Changing a nanobody against a DUF4844 domain

The binder covered a largely acidic surface on a DUF4844 domain-containing protein from Caulobacteraceae. A helix rich in glutamate and aspartate ran through the site, with a more hydrophobic helical stretch and two loop segments nearby. The binder was a nanobody (VHH) of 125 residues. All structures and binding outcomes described here were computed, and none was measured.

Target sequence: MESYLIDPPADVIQRLDDLLATPKFAADGVLYSGIGDQVAREAAEAIVNAAIAKVRDIIGEPTNSTTVLEIFKAGLQRLDLMDTEDRERAACHIEEIMDCIGLESSQGLLNAFVYGFDVSDLAP

Starting nanobody: QVQLVESGGGVVQTGDSLMLSCTVSGHTSSVKAIGWFRQTPRKQREFVAAIKWSTGTTIYGNSVKGRFTVSRDNAKNMVYLRMNSLKPEDTAVYFCAVARAWLDGTVEEERYDYWGQGTQVTVSS

The predicted pose of the binder on its target:
Amino acid sequence: MESYLIDPPADVIQRLDDLLATPKFAADGVLYSGIGDQVAREAAEAIVNAAIAKVRDIIGEPTNSTTVLEIFKAGLQRLDLMDTEDRERAACHIEEIMDCIGLESSQGLLNAFVYGFDVSDLAP
Amino acid sequence: QVQLVESGGGVVQTGDSLMLSCTVSGHTSSVKAIGWFRQTPRKQREFVAAIKWSTGTTIYGNSVKGRFTVSRDNAKNMVYLRMNSLKPEDTAVYFCAVARAWLDGTVEEERYDYWGQGTQVTVSS
């Protein structure tokens, strides 16, 4: 995995706070049906929110792309999602974090997660 | 629902340029990527280019890289495909399509949920 310094937008903290407040894995009434079981939805949401919080904690200092990708990898490894649609939605939530901080590529991490490859084998 | 309408197709000569437009309407807040694909009668649908809706990040198929440029106007809900240095092998029906995930650049047509009707581009020798 390629390492470089992330160049976040000036309002990165506000963007991450807004993302923290956004429901995760809920039905959107359009394309995504949501995780129906409320306990499972809240558990998956907590994992994504922990990743957002960890990124928020470090992004105020010079931050390498690989440090953030390791945070994402750890979060994705904790997600117990059987449904491809739910895995895709998890990857979309991670992409939203990437958008907040100006990280342009997951370097294959998100595709590996969605298609069910073991992400523990991918280097940051 | 999301609806897509392509326009700008036509007949041009080898070496000409042409710009296609894709207008996106409906539930546009769910759009994550817009892709361009092309189809000839005898071949599988080929990936041309895609753009990430939120950031404008682009990817291109190998056969068009350096010649085609995709861009967006999110205020108008439009995506453009500028095609330069056109060749007879670029003759096809061009479709725009919407994906619900980017995933570092989605080239697989199976990942695109909504498709336009297509616009014909014909490049004469």

Residues are numbered sequentially along each chain, without an antibody numbering scheme. In the starting model, the binder's CDR1 rested His27 and Ser30 on target Val30 and Leu31, and its Lys32 formed a salt bridge with target Glu96. Lys52, Ser54 and Thr55 of CDR2 gathered around target Asp99. CDR3 reached across the acidic helix, from target Glu85 to Glu95, and on to the stretch between Ser106 and Tyr115. Each round made one change to the working design, meaning the best nanobody so far, and was judged against it.

Round 1 tried Ala101→Gly in CDR3: no predicted change in binding. The alanine had packed against target Glu88, whereas glycine only grazed target Cys92 and Glu95. Nearby, binder Leu103 picked up contacts with target Ala91 and Cys92, which may have made up for the missing methyl group. The working design kept its alanine.

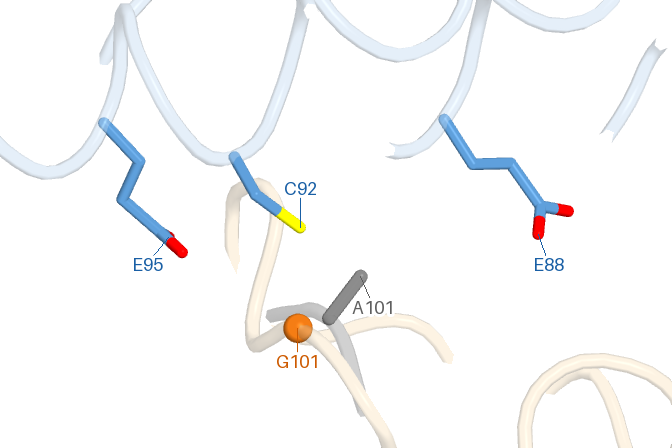
Ala101→Gly near target Glu88, Cys92 and Glu95, with the old side chain in gray, the new one in orange and target residues in blue. Dashes in these pictures mark polar contacts in a single prediction; the discussion ignores those that don't recur across predictions.

Round 2 made Thr106→Asn, also in CDR3, and the variant was predicted to bind better than the working design. Threonine had made no lasting contact with the target, while asparagine formed a hydrogen bond to target Asn111. Its amide reaches farther than a threonine hydroxyl and can both donate and accept hydrogen bonds, which probably suited it to pairing with another amide. Asn106 was carried forward.

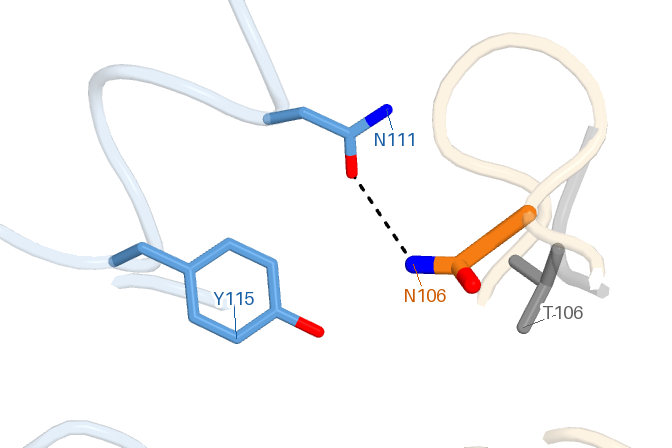
Thr106→Asn, with target Asn111 and Tyr115.

Round 3 set Ala33→Gly, in CDR1, against the working design, and neither emerged as the better predicted binder. Position 33 had no steady contact with the target in either form, but there were shifts elsewhere. Binder Lys52 gained packing and a salt bridge with target Glu95, binder Arg111 gained a hydrogen bond to target Asn111, and binder Trp102 lost its backbone hydrogen bond to Glu95. These apparently balanced out, and the change was not kept.

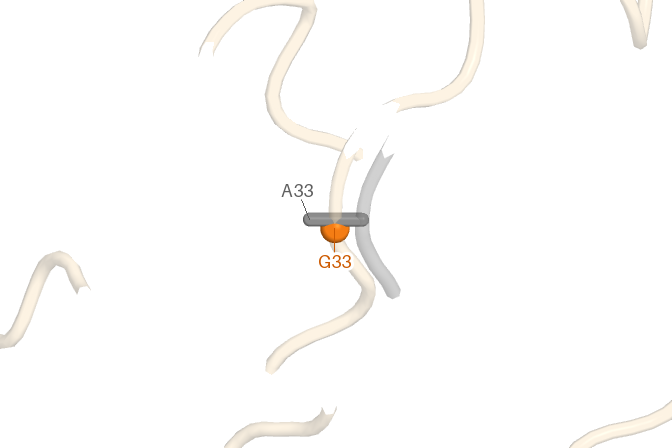
Ala33→Gly, with no target residue close enough to be drawn.

In round 4, with Glu108→Ile in CDR3, modelled recognition of the target was essentially intact. The glutamate had only brushed target Tyr115, and isoleucine made no stable contact at all. Trading a negative charge for a hydrophobic group seemed to bring little when that group found nothing to rest on. Glu108 stayed.

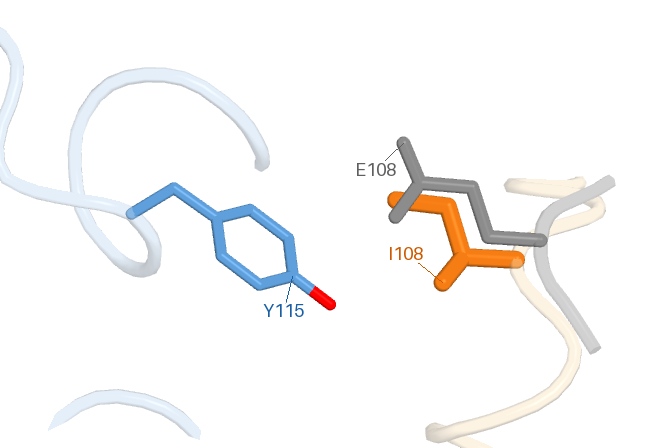
Glu108→Ile beside target Tyr115.

Round 5 tested Ser30→Thr in CDR1, and affinity was estimated to be close to that of the working design. In the working design, the serine only skimmed target Val30. Threonine, with its extra methyl group, packed against that valine, but so small a hydrophobic contact was evidently not enough to matter. The serine was retained.

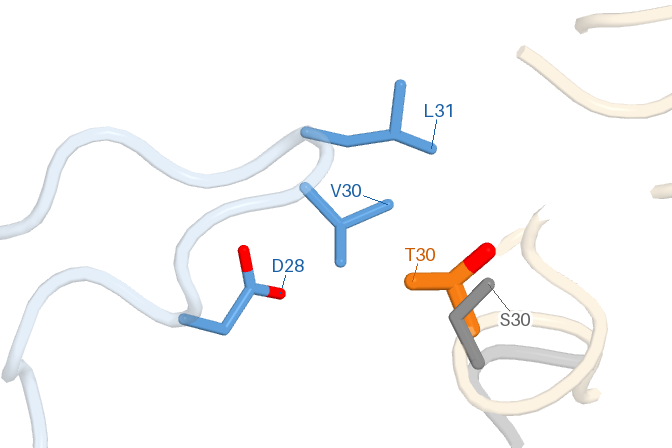
Ser30→Thr, with target Asp28, Val30 and Leu31.

Round 6 brought Arg111→Phe in the binder's CDR3: a worse binder, by prediction. Arginine had formed a salt bridge with target Glu88, and had both packed on and hydrogen-bonded to target Tyr115. Phenylalanine preserved only the packing. Binder Lys52 again gained contacts with target Glu95 while binder Trp102 lost its backbone bond there, but that exchange had come without an overall cost in round 3. The likelier cause was therefore the loss of arginine's charge and hydrogen bonding, neither of which a phenyl ring can supply. The change was dropped.

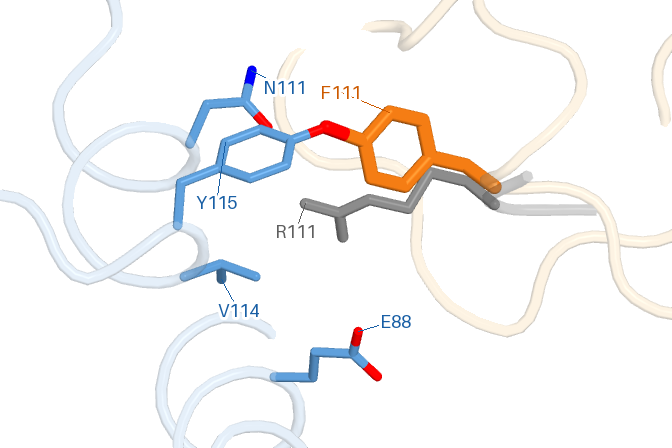
Arg111→Phe among target Glu88, Asn111, Val114 and Tyr115.

Round 7 returned to position 101 with Ala101→Leu, which was computed to bind less well than the working design. Leucine packed on target Glu88 just as alanine had, but the salt bridge from binder Arg111 to that glutamate disappeared. The larger side chain may have crowded the charged pair apart. Since glycine had been tolerated, the position appeared to call for a small residue, and alanine remained.

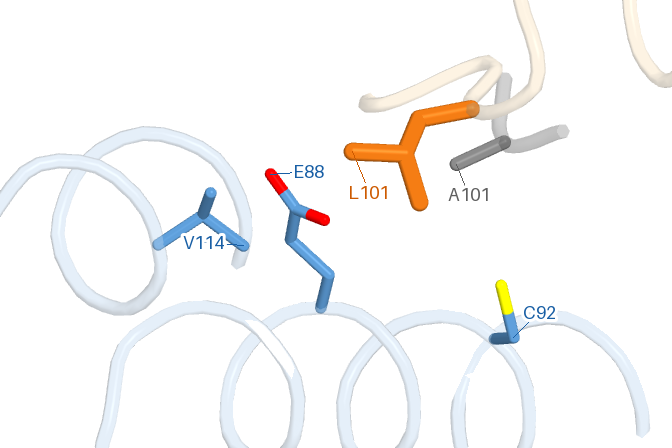
Ala101→Leu, with target Glu88, Cys92 and Val114.

Round 8 compared Leu103→Ser, in CDR3, with the working design, and the predictions favored the working design by a wide margin. Leucine had packed against target Leu110 and Val114 while its backbone hydrogen-bonded to target Glu95 and Asn111. With serine, no reliable bound arrangement was found, so there were no new contacts to interpret. A small polar side chain cannot cover a hydrophobic patch as leucine does, and the result suggested that this residue anchored the loop. Leu103 was kept.

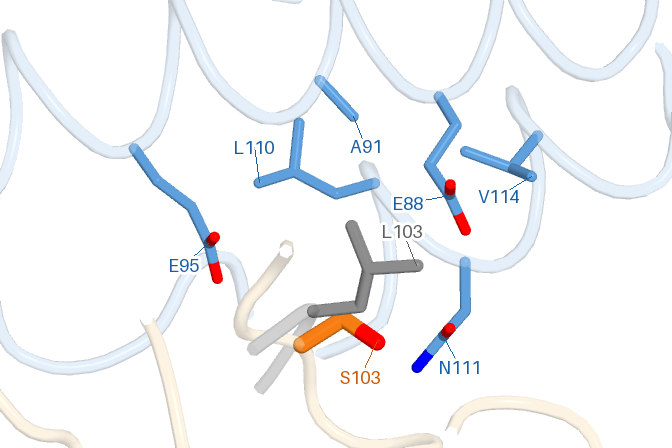
Leu103→Ser, with the variant laid onto the earlier design's pose, near target Glu88, Ala91, Glu95, Leu110, Asn111 and Val114.

In round 9, with Leu103→Ile, predicted recognition of the target was poorer. Isoleucine packed on target Ala91, Leu110, Asn111 and Val114, but it lacked both of leucine's backbone hydrogen bonds. The bond from binder Asn106 to target Asn111 went as well. Isoleucine branches right next to the backbone, which may have pushed the loop out of its hydrogen-bonding position. Taken with the serine result, this suggested that shape mattered here as well as hydrophobicity. The leucine stayed again.

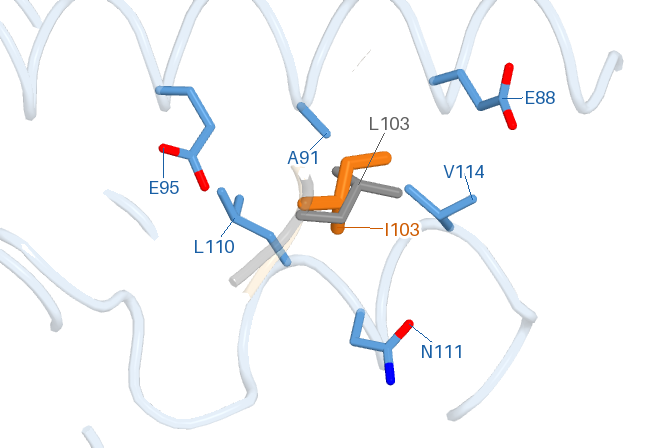
Leu103→Ile among target Glu88, Ala91, Glu95, Leu110, Asn111 and Val114.

Round 10 introduced Glu108→Pro, and affinity was estimated to be higher than that of the working design. Where glutamate had made only glancing contact with target Tyr115, proline packed against it, and binder Leu103 now reached the tyrosine too. Binder Asn106 switched to a backbone hydrogen bond with target Asn111, and binder Arg100 lost its salt bridge to target Glu88. Isoleucine had also removed the charge at position 108 without any benefit, so the gain probably came from proline itself. Its ring sits well against aromatic side chains and restricts the backbone of a loop. Pro108 joined Asn106 in the working design.

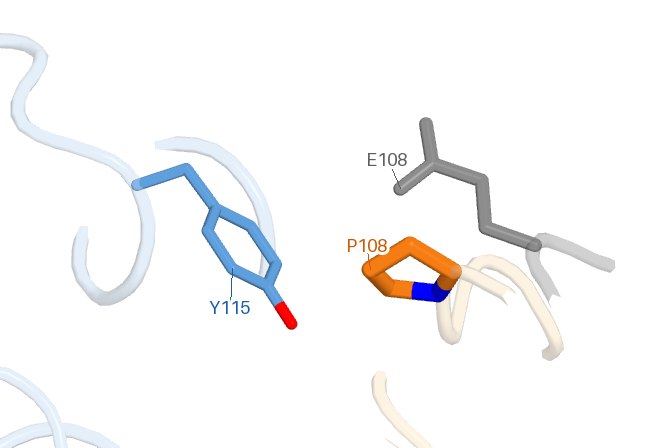
Glu108→Pro beside target Tyr115.

Round 11 repeated Ala33→Gly on the updated working design: no appreciable change in predicted binding. Once more, neither residue held a contact with the target, and this time the shifts seen in round 3 did not appear. The alanine's methyl group seemed to matter little to the interface, and it was left in place.

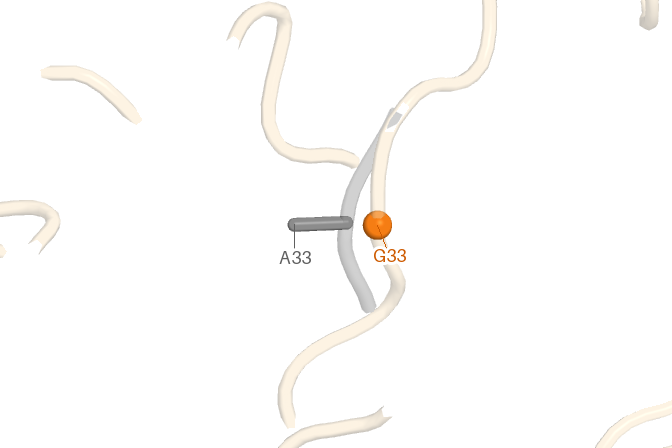
Ala33→Gly, with no target residue within drawing range.

Round 12 made Thr55→Glu in CDR2, and the variant was expected to bind worse than the working design. Threonine had lain at the fringe of target Asp99. Glutamate packed against that aspartate, bringing two negative charges close together. Their repulsion was the likely penalty, at a spot the binder otherwise met with a lysine and a serine. The change was discarded.

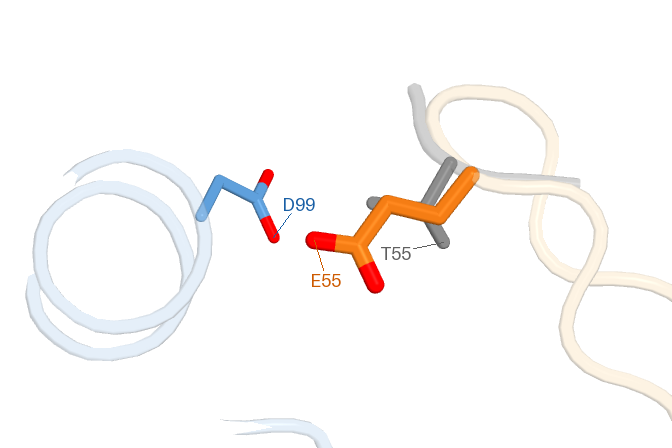
Thr55→Glu next to target Asp99.

Round 13 weighed Asp113→Ala, in CDR3, against the working design, and the better predicted binder was the variant. Aspartate had packed on target Leu31, which alanine scarcely reached. Elsewhere, binder Ser30 gained a hydrogen bond to target Asp28, and binder Asp104 gained one to target Ser105. The binder also lost the salt bridge from Arg100 to target Glu85, along with the packing of Ala101 on target Glu88 and of Trp102 on target Glu95. This mixed set of contacts did not clearly explain the gain. Removing a negative charge from beside a hydrophobic residue, on a generally acidic target, may have helped. Ala113 was carried forward.

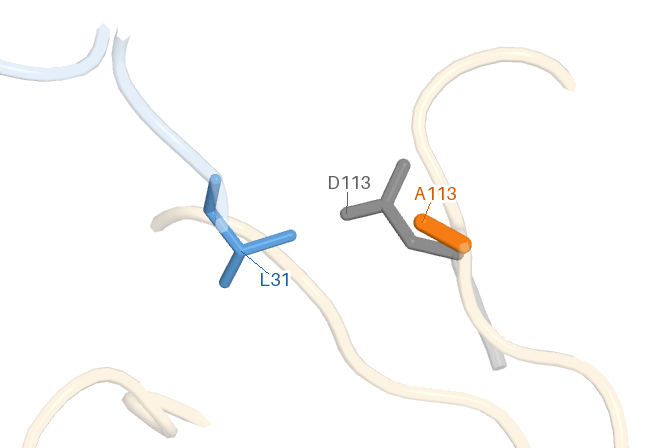
Asp113→Ala beside target Leu31.

In round 14, with Arg100→Lys in CDR3, computed recognition of the target was about the same. By this stage the arginine packed on target Leu31 and Glu88 without forming a salt bridge. Lysine kept only the Leu31 contact, but it offered a similarly long, flexible chain with a positive charge, which was apparently sufficient. The working design held on to Arg100.

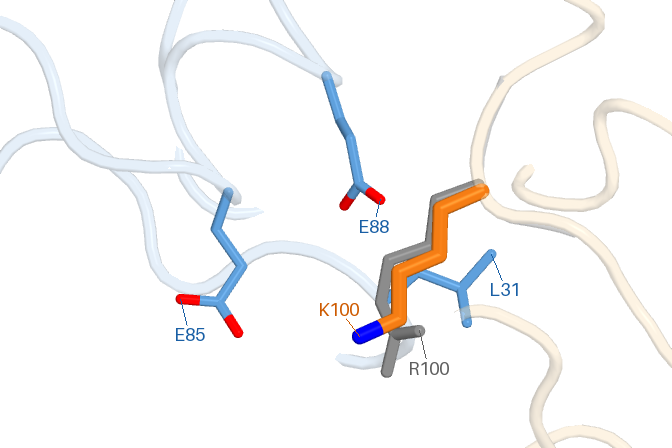
Arg100→Lys, with target Leu31, Glu85 and Glu88.

Round 15 tried Arg100→Phe, and affinity was estimated to be lower than that of the working design. Phenylalanine packed on target Val30 and Leu31 and left Glu88. Binder Ala101 and Trp102 regained their packing, and binder Asp104 gained a backbone hydrogen bond to target Glu95. Against that, the binder lost the hydrogen bonds from Ser30 to target Asp28 and from Asp104 to target Ser105, and the packing of Lys32 on target Cys92. Lysine had given up the Glu88 contact at no cost, so the more plausible causes were the missing positive charge or the rigid ring disturbing its surroundings. Arginine stayed.

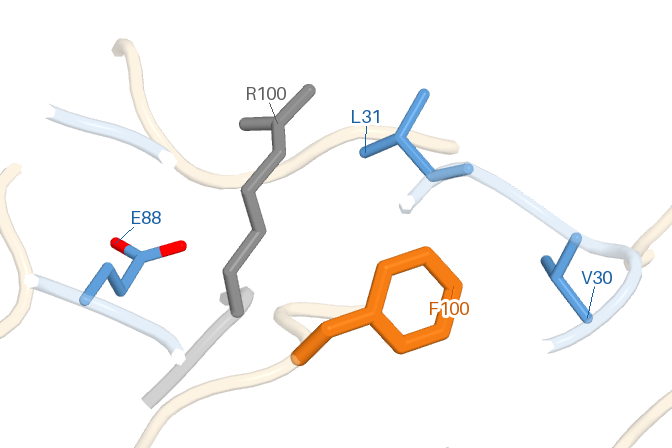
Arg100→Phe, with target Val30, Leu31 and Glu88.

The best design overall combined Thr106→Asn, Glu108→Pro and Asp113→Ala, all in CDR3. It was predicted to bind far better than the starting nanobody, and its interface was modelled with confidence.

Final nanobody: QVQLVESGGGVVQTGDSLMLSCTVSGHTSSVKAIGWFRQTPRKQREFVAAIKWSTGTTIYGNSVKGRFTVSRDNAKNMVYLRMNSLKPEDTAVYFCAVARAWLDGNVPEERYAYWGQGTQVTVSS

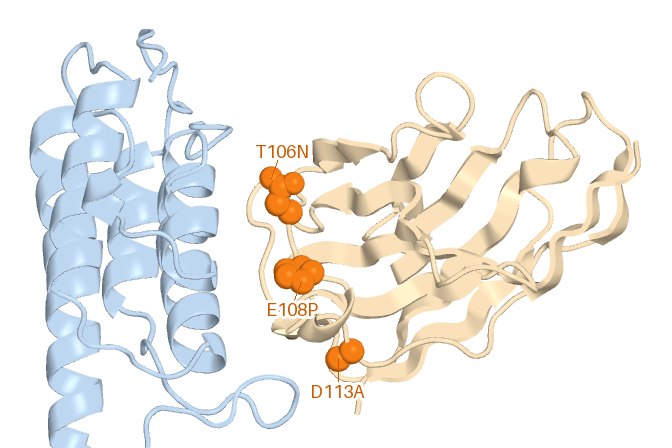
The whole final complex, with the target in pale blue, the binder in pale orange and the side chains that differ from the start as orange spheres.

For this target, the predictions favored a hydrophobic anchor with positive charges around it. Binder Leu103 was the anchor, lying on target Leu110, Val114 and Tyr115, while its backbone and that of Trp102 bonded to target Glu95. Next to it, the preferred residues were asparagine at 106, bonding to target Asn111, and proline at 108, against target Tyr115. The acidic helix was best met by arginine at binder position 111, paired with target Glu88, and by arginine or lysine at 100. Small residues suited positions 101 and 113. Binder Lys32 and Lys52 paired with target Glu96 and Asp99, and His27 and Tyr114 helped cover the target's Val30 and Leu31 patch, although none of those four was varied.

The predictions argued against serine or isoleucine at the anchor, a bulky residue at 101, phenylalanine in place of the arginine at 100 or 111, and a negative charge beside target Asp99. Added hydrophobic contact did not make up for lost charge or backbone hydrogen bonds in these models.